# A minibinder against thiamine biosynthesis protein ThiS

Target, ThiS: MSNQINLQVNGETRNCLSPITLPKLLQQLGFNPRLVAVEYNGEILHNQFWTETQIKNGDRLEVVTIVGGG

Starting binder: SAEDRRRLRRLMDYVARQHLLGVLARARREGLTVEEAADLFGRQAAATVQSFIDRARQRRPLPEAEIAMIRRIGRSIYDSLLPELEAHMRAQ

In silico complex, binder last:
């Protein structure tokens, strides 16, 4: 069953339907998941944990582009 | 706040370390000199600092003092990592 949840993304309230994984959420928000770093609820969340992370109501994301990638 | 500054530093440090790893991988793949790798790293540093400034500006008006603080944090982080880059290049 899908539920609408509210998130803070880069200081702005955003809505999505739960359940959703972080890579899918990032794509829906307009980010390229291969080119960003994510701080999840105050902690840096490394890429290897992204698919197993369940996004919940009230979560806070800080998303930054890794500019000039290597 | 002091907490906001610490979080900014942690996030920017993480990004800078991804740049370090990427530059080293590219240097092996393409045969970059130490000077070329350092130049690439410096351009990434400038772009990253500007990206963090732009991101902060989109949220609120950003006083010059805060812009200067973001620049200082970026300089501190990337300057501390440059010797690591150079040492790894010499070891190859």
């Amino acid at each position: 069953m899908s539920n609408q949840i509210n998130l803070q993304v880069n200081g702005e309230t955003r809505n999505c339907l739960s359940p959703i994984t972080l890579p899918k959420l990032l794509q829906q928000l307009g980010f390229n998941p291969r080119l960003v770093a994510v701080e999840y609820n105050g902690e840096i969340l490394h890429n290897q944990f992204w698919t197993e992370t369940q996004i919940k109501n009230g979560d806070r994301l800080e998303v930054v582009t890794i500019v000039g990638g290597g | 706040s002091a907490e906001d500054r610490r979080r900014l530093r942690r996030l920017m440090d993480y990004v800078a370390r991804q740049h370090l790893l990427g530059v080293l991988a590219r240097a092996r793949r393409e045969g970059l000199t130490v000077e070329e790798a350092a130049d690439l790293f410096g351009r990434q540093a400038a772009a990253t600092v500007q990206s963090f400034i732009d991101r902060a500006r989109q949220r609120r008006p950003l006083p010059e003092a805060e812009i200067a603080m973001i620049r200082r944090i970026g300089r501190s982080i990337y300057d501390s990592l440059l010797p690591e880059l150079e040492a790894h290049m010499r070891a190859q």

All structures and binding effects here were computed rather than measured, and they may be mistaken.

## Both helices against the target's strands and loops

In silico, His19→Asn/Arg59→Leu sharply lowered affinity, and the starting binder remained the working design. His19, on the first helix, had packed against target Ile66 and hydrogen-bonded to the Val67 backbone. Arg59, on the second, had engaged target Asn10 and formed a salt bridge with Glu62, which leucine cannot do. The candidate had no reliable placement, and the two edits could not be judged separately.

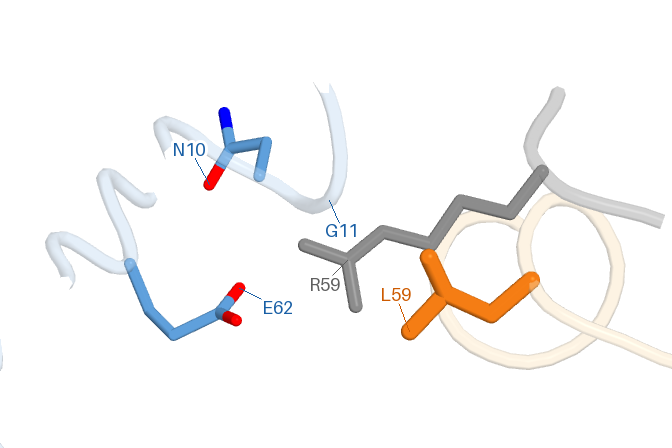
Arg59→Leu near target Asn10, Gly11 and Glu62, with the old side chain gray, the new one orange and target residues blue. The close-ups each come from a single predicted structure, whose polar contacts are dashed; the text counts only contacts that most of the models share.

Introduced into the first helix, Leu11→Phe was a predicted improvement for binding and entered the working design. Leucine had packed only on target Val64, whereas phenylalanine reached Ala37, Val38, Glu39 and Glu62 as well. The broad ring probably covered this face of the strands more fully. Binder Arg55 and Arg59 also gained packing on target Asn10 and Gly11, respectively.

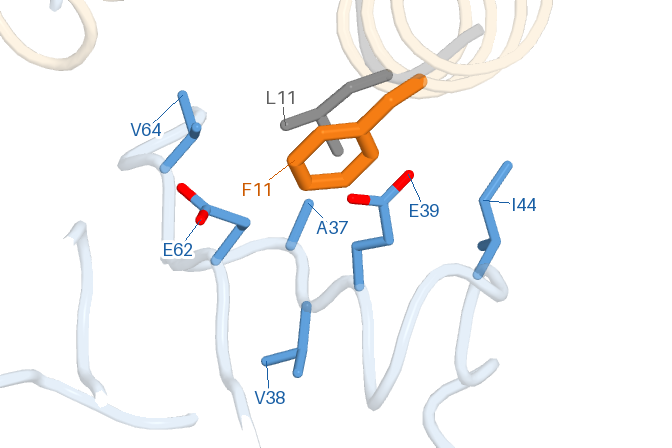
Leu11→Phe with target Ala37, Val38, Glu39, Ile44, Glu62 and Val64.

When Val15→Ala was introduced one turn along, the modelled complex was tighter, and this edit was kept too. Valine had by then only grazed target Ala37 and Val64, and alanine lightly touched these and Ile66. Binder Ser51 gained packing and a backbone hydrogen bond at target Thr65, so the smaller side chain may have let the helices settle more favorably.

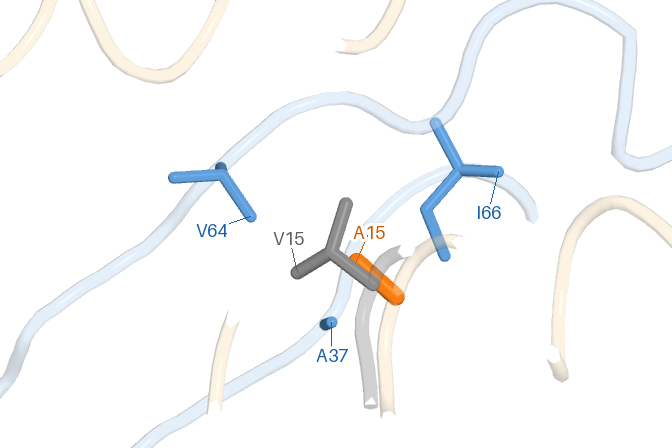
Val15→Ala with target Ala37, Val64 and Ile66.

Phe52→Met, compared with the working design, produced much looser predicted binding and was dropped. From the second helix, Phe52 had packed on target Val64; with methionine, no dependable complex emerged. A flexible chain may have been a poor substitute for a rigid hydrophobic ring.

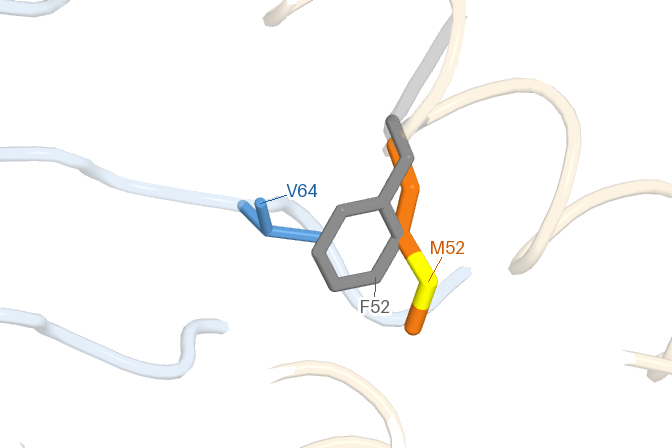
Phe52→Met beside target Val64.

Arg7→Leu/His19→Asn was computed to lower affinity greatly and was set aside. Binder Arg7 had rested on target Glu39, while leucine made no lasting contact. Asn19 kept the hydrogen bond to the target's Val67 backbone but lost histidine's packing on Ile66 and Gly68, although binder Gln44 picked up Gly68. Either edit could have been responsible.

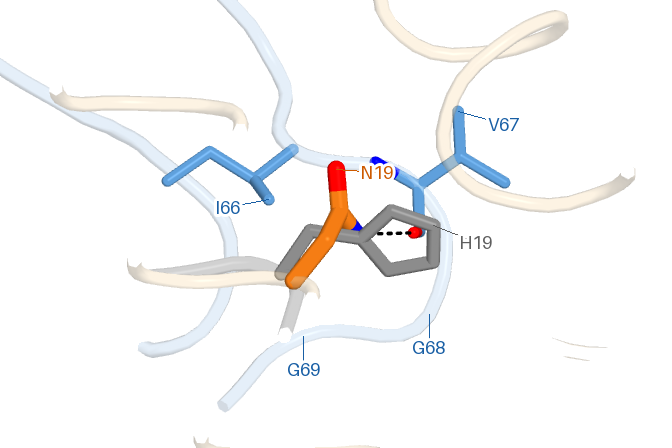
His19→Asn with target Ile66, Val67, Gly68 and Gly69.

Tyr14→Trp/Arg55→Glu was a major setback for modelled binding and was not kept. Binder Tyr14 had packed on target Ala37, Ile44 and His46, also hydrogen-bonding to the last. Binder Arg55 had lain against target Asn10 and Val64 and paired with Glu62. The candidate's position was uncertain: tryptophan may have crowded its site, or glutamate may have repelled Glu62.

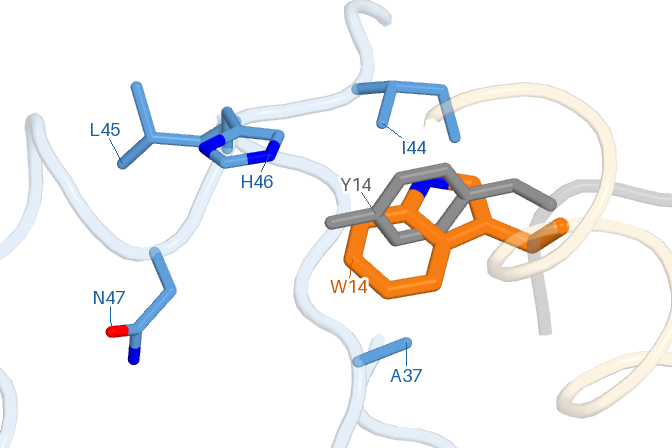
Tyr14→Trp with target Ala37, Ile44, Leu45, His46 and Asn47.

## Around target Ile44, Val64 and Thr65

With Ser51→Val on the second helix, the predicted complex was far weaker, so serine stayed. It had packed on target Thr65 and hydrogen-bonded to its backbone, whereas valine merely brushed Val64. An exposed backbone group benefits from a polar partner, and valine's branched hydrocarbon offered none, which probably explained the loss.

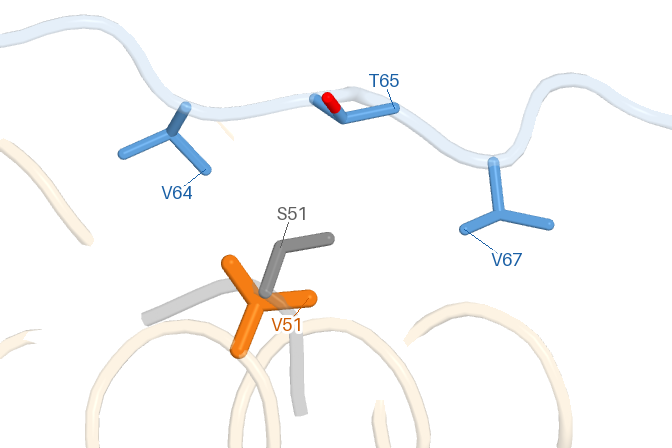
Ser51→Val with target Val64, Thr65 and Val67.

Arg10→Pro in the binder gave much looser computed binding and was discarded. Arginine had scarcely touched target Ile44, yet the candidate could not be placed reliably. Proline lacks the amide hydrogen that a helix needs, so it probably distorted the first helix right beside binder Phe11.

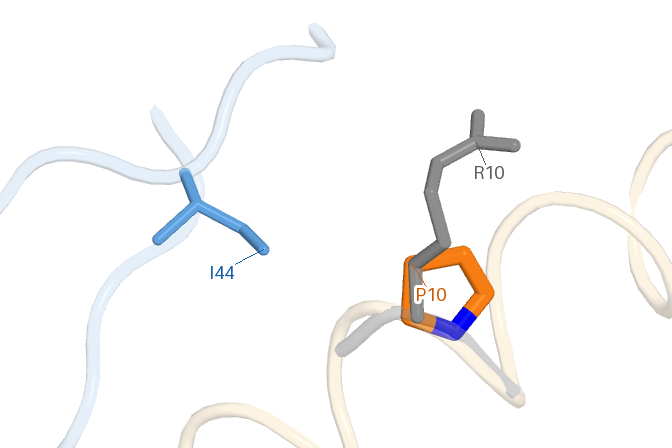
Arg10→Pro laid onto the earlier design's pose, near target Ile44.

In silico, Phe52→Tyr reduced affinity steeply and was not adopted. Where phenylalanine had packed on target Val64, tyrosine yielded no trustworthy arrangement. Its hydroxyl may have been hard to accommodate in nonpolar surroundings. Together with the methionine result, this suggested that both shape and hydrophobicity mattered here.

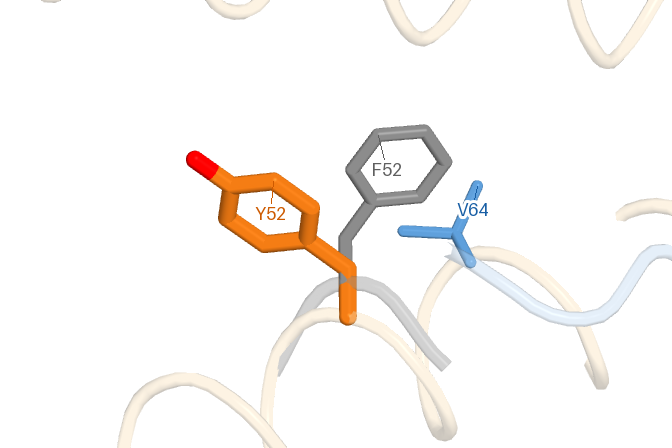
Phe52→Tyr laid onto the earlier design's pose, beside target Val64.

Arg55→Met was a roughly neutral change for predicted binding, and the working design retained arginine. Methionine gave up the salt bridge to target Glu62 but packed against that residue, along with Asn10 and Val64. Binder Arg7 meanwhile gained a salt bridge to target Glu39. A long side chain that packed well seemed sufficient at position 55, though the new charge pair may have compensated.

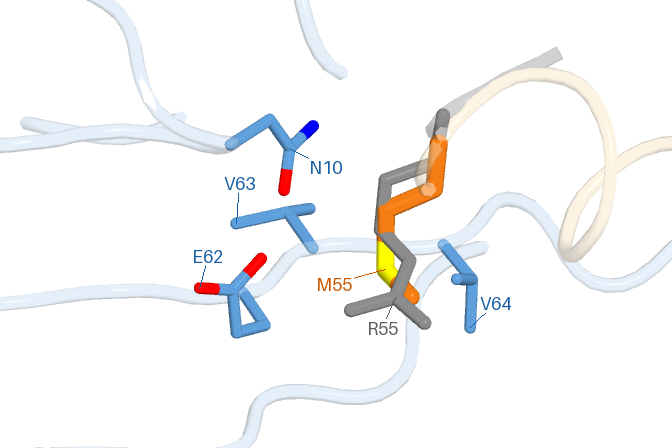
Arg55→Met with target Asn10, Glu62, Val63 and Val64.

## The target's C-terminal tail and strand face

When His19→Glu was introduced, the modelled complex was weaker, and histidine stayed. Glutamate still packed on target Ile66 and hydrogen-bonded to the backbone of both Val67 and Gly68. However, histidine's packing on Gly68 disappeared, as did that of binder Ser51 on target Thr65. The extra hydrogen bond perhaps did not repay the cost of partly burying a charge.

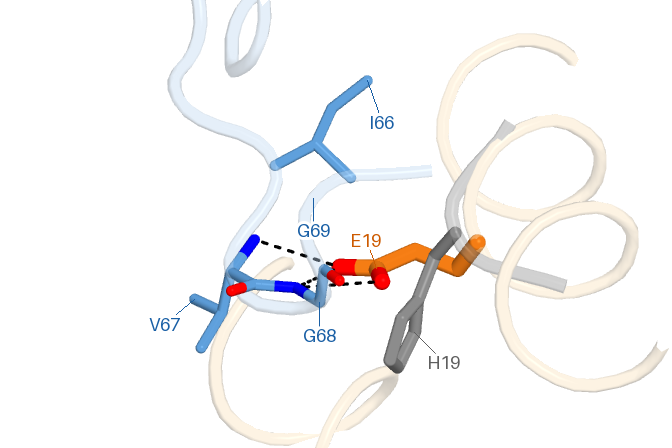
His19→Glu with target Ile66, Val67, Gly68 and Gly69.

Phe11→Tyr, set against the working design, produced far looser predicted binding and was rejected. The binder's phenylalanine had spanned target Ala37, Val38, Glu39, Glu62 and Val64, but the tyrosine candidate found no convincing fit. As at position 52, one added hydroxyl was enough, possibly because it lacked room or a partner once buried.

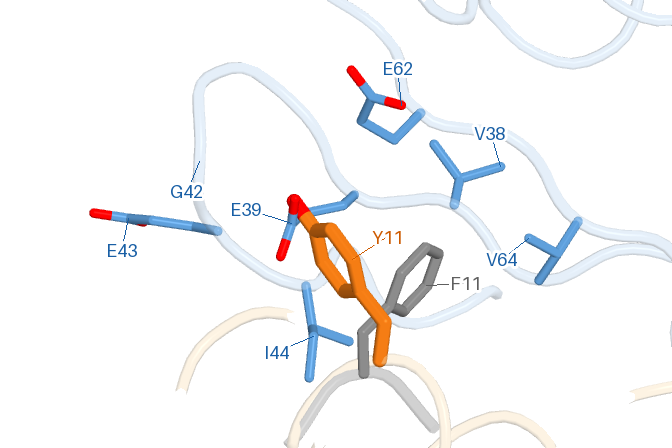
Phe11→Tyr laid onto the earlier design's pose, with target Val38, Glu39, Gly42, Glu43, Ile44, Glu62 and Val64.

His19→Thr/Gln44→Asn was computed to raise affinity, and both edits joined the working design. Thr19 kept the hydrogen bond to the target's Val67 backbone and packed on Val67 instead of Ile66 and Gly68. Asn44, on the second helix, retained glutamine's packing on Val67 and added a hydrogen bond to the Gly68 backbone. Binder Arg26 gained packing on target Gly69, and binder Arg59 a backbone hydrogen bond to target Asn10. Short polar side chains plausibly suited a glycine-rich tail that offers mostly backbone, but neither edit was tested alone.

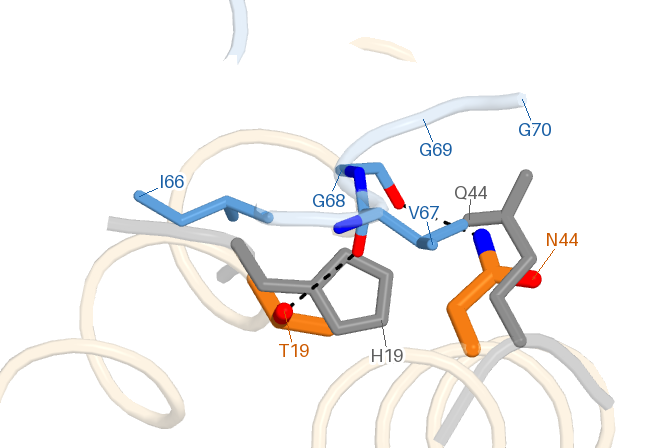
His19→Thr/Gln44→Asn with target Ile66, Val67, Gly68, Gly69 and Gly70.

Introduced into this binder, Phe11→Lys/Ala15→Val was a severe setback for predicted binding and went no further. Lysine replaced the ring covering the target's strands, while valine restored bulk where alanine had just brushed target Ile66. No reliable complex resulted. Valine had already been the poorer option, and a charge in place of the ring probably added to the harm.

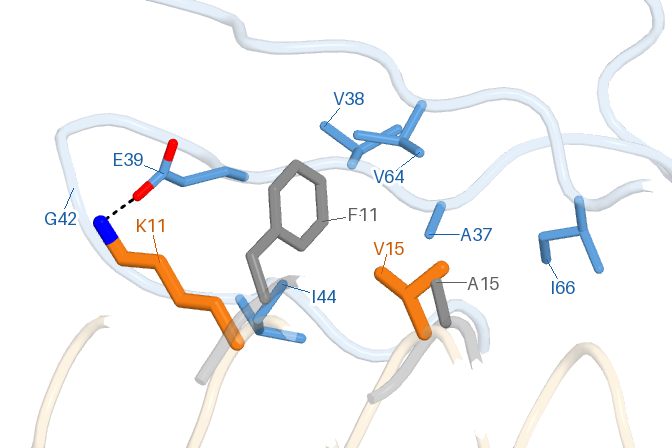
Phe11→Lys/Ala15→Val with target Ala37, Val38, Glu39, Gly42, Ile44, Val64 and Ile66.

With Phe11→Lys/Ser51→Lys, the computed complex was much weaker, and the working design stood. The edits removed both the ring on the strands and the serine bonded to the target's Thr65 backbone, leaving the binding geometry unresolved. Nearby target Glu39 and Glu62 evidently did not rescue lysine at position 11, although the accompanying edit again obscured its individual effect.

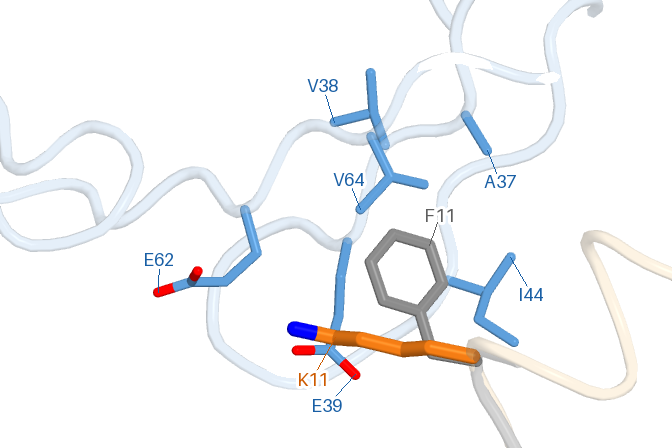
Phe11→Lys laid onto the earlier design's pose, with target Ala37, Val38, Glu39, Ile44, Glu62 and Val64.

## Near target Gly69, Glu39 and His46

Leu40→Val on the second helix produced about equivalent predicted binding, and leucine was retained. Both side chains made only glancing contact with target Gly69, so there was probably little to gain or lose at this edge.

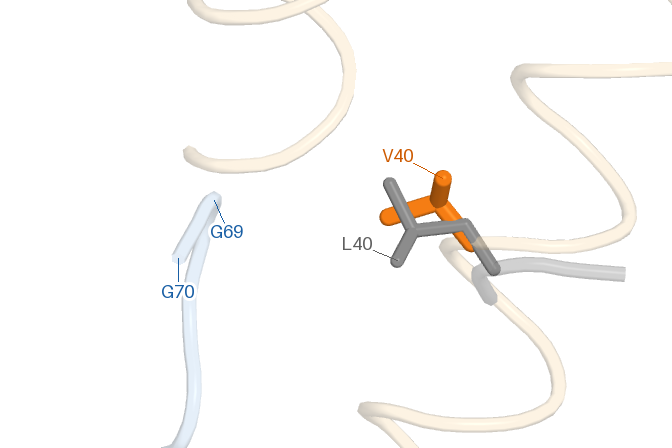
Leu40→Val near target Gly69 and Gly70.

In silico, Arg7→Glu lowered affinity and was not carried forward. Like arginine, glutamate packed against target Glu39, but it brought two negative charges close together. Repulsion was the likely cost.

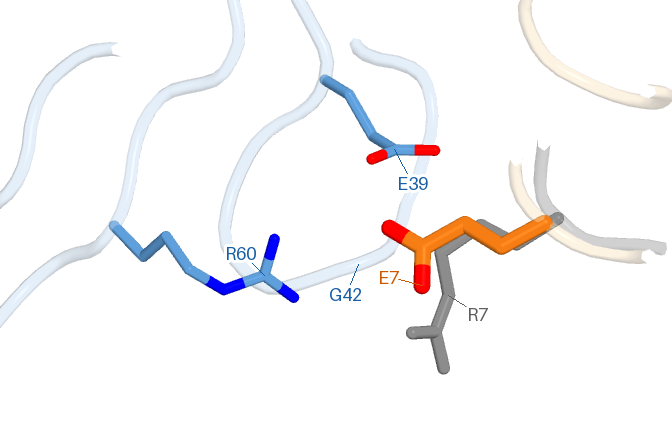
Arg7→Glu with target Glu39, Gly42 and Arg60.

Tyr14→Glu was a setback for modelled binding, so tyrosine stayed. Glutamate touched target Ile44 and hydrogen-bonded to His46, but lost the ring's packing on Ala37 and His46. Binder Thr48 gained packing on target Ile66, while binder Ser51 lost its packing on target Thr65. The patch appeared to reward aromatic coverage more than a single polar bond.

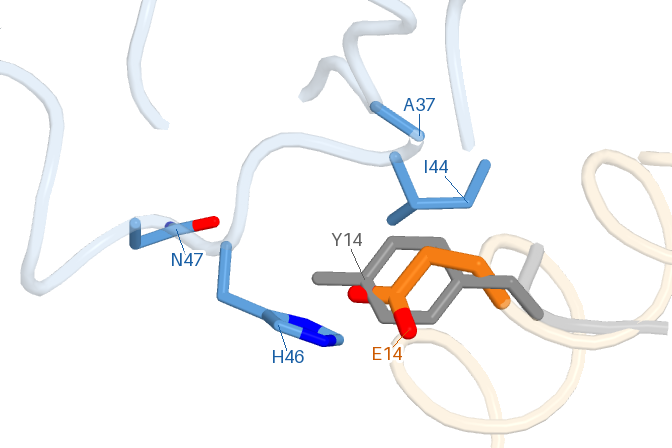
Tyr14→Glu with target Ala37, Ile44, His46 and Asn47.

## What ThiS wanted from a binder

The best design carried Leu11→Phe/Val15→Ala/His19→Thr/Gln44→Asn. It was predicted to bind far better than the starting binder, with a confidently modelled interface.

Final binder: SAEDRRRLRRFMDYAARQTLLGVLARARREGLTVEEAADLFGRNAAATVQSFIDRARQRRPLPEAEIAMIRRIGRSIYDSLLPELEAHMRAQ

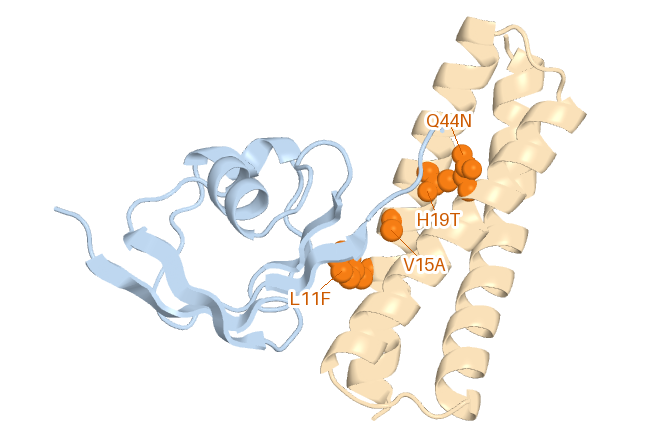
The whole final complex, with the target pale blue, the binder pale orange and side chains that differ from the start as orange spheres.

On the target's strands, the predictions favored phenylalanine at binder positions 11 and 52, both against target Val64, and a small alanine at 15. Binder Tyr14 was preferred to glutamate over target Ala37, Ile44 and His46.

Along the target's tail, they favored short, neutral, polar side chains that bond to backbone: binder Ser51 at Thr65, and the Thr19 and Asn44 combination at Val67 and Gly68. Binder Gln18, Arg26, Ala47 and Thr48 also contacted this stretch but were never varied.

Binder arginines 7, 55 and 59 faced the acidic target residues Glu39 and Glu62, although methionine served about as well at 55 and position 59 was never changed alone. The predictions argued against tyrosine at binder positions 11 or 52, methionine at 52, valine at 51, glutamate at 7, 14 or 19, and proline at 10 within the first helix.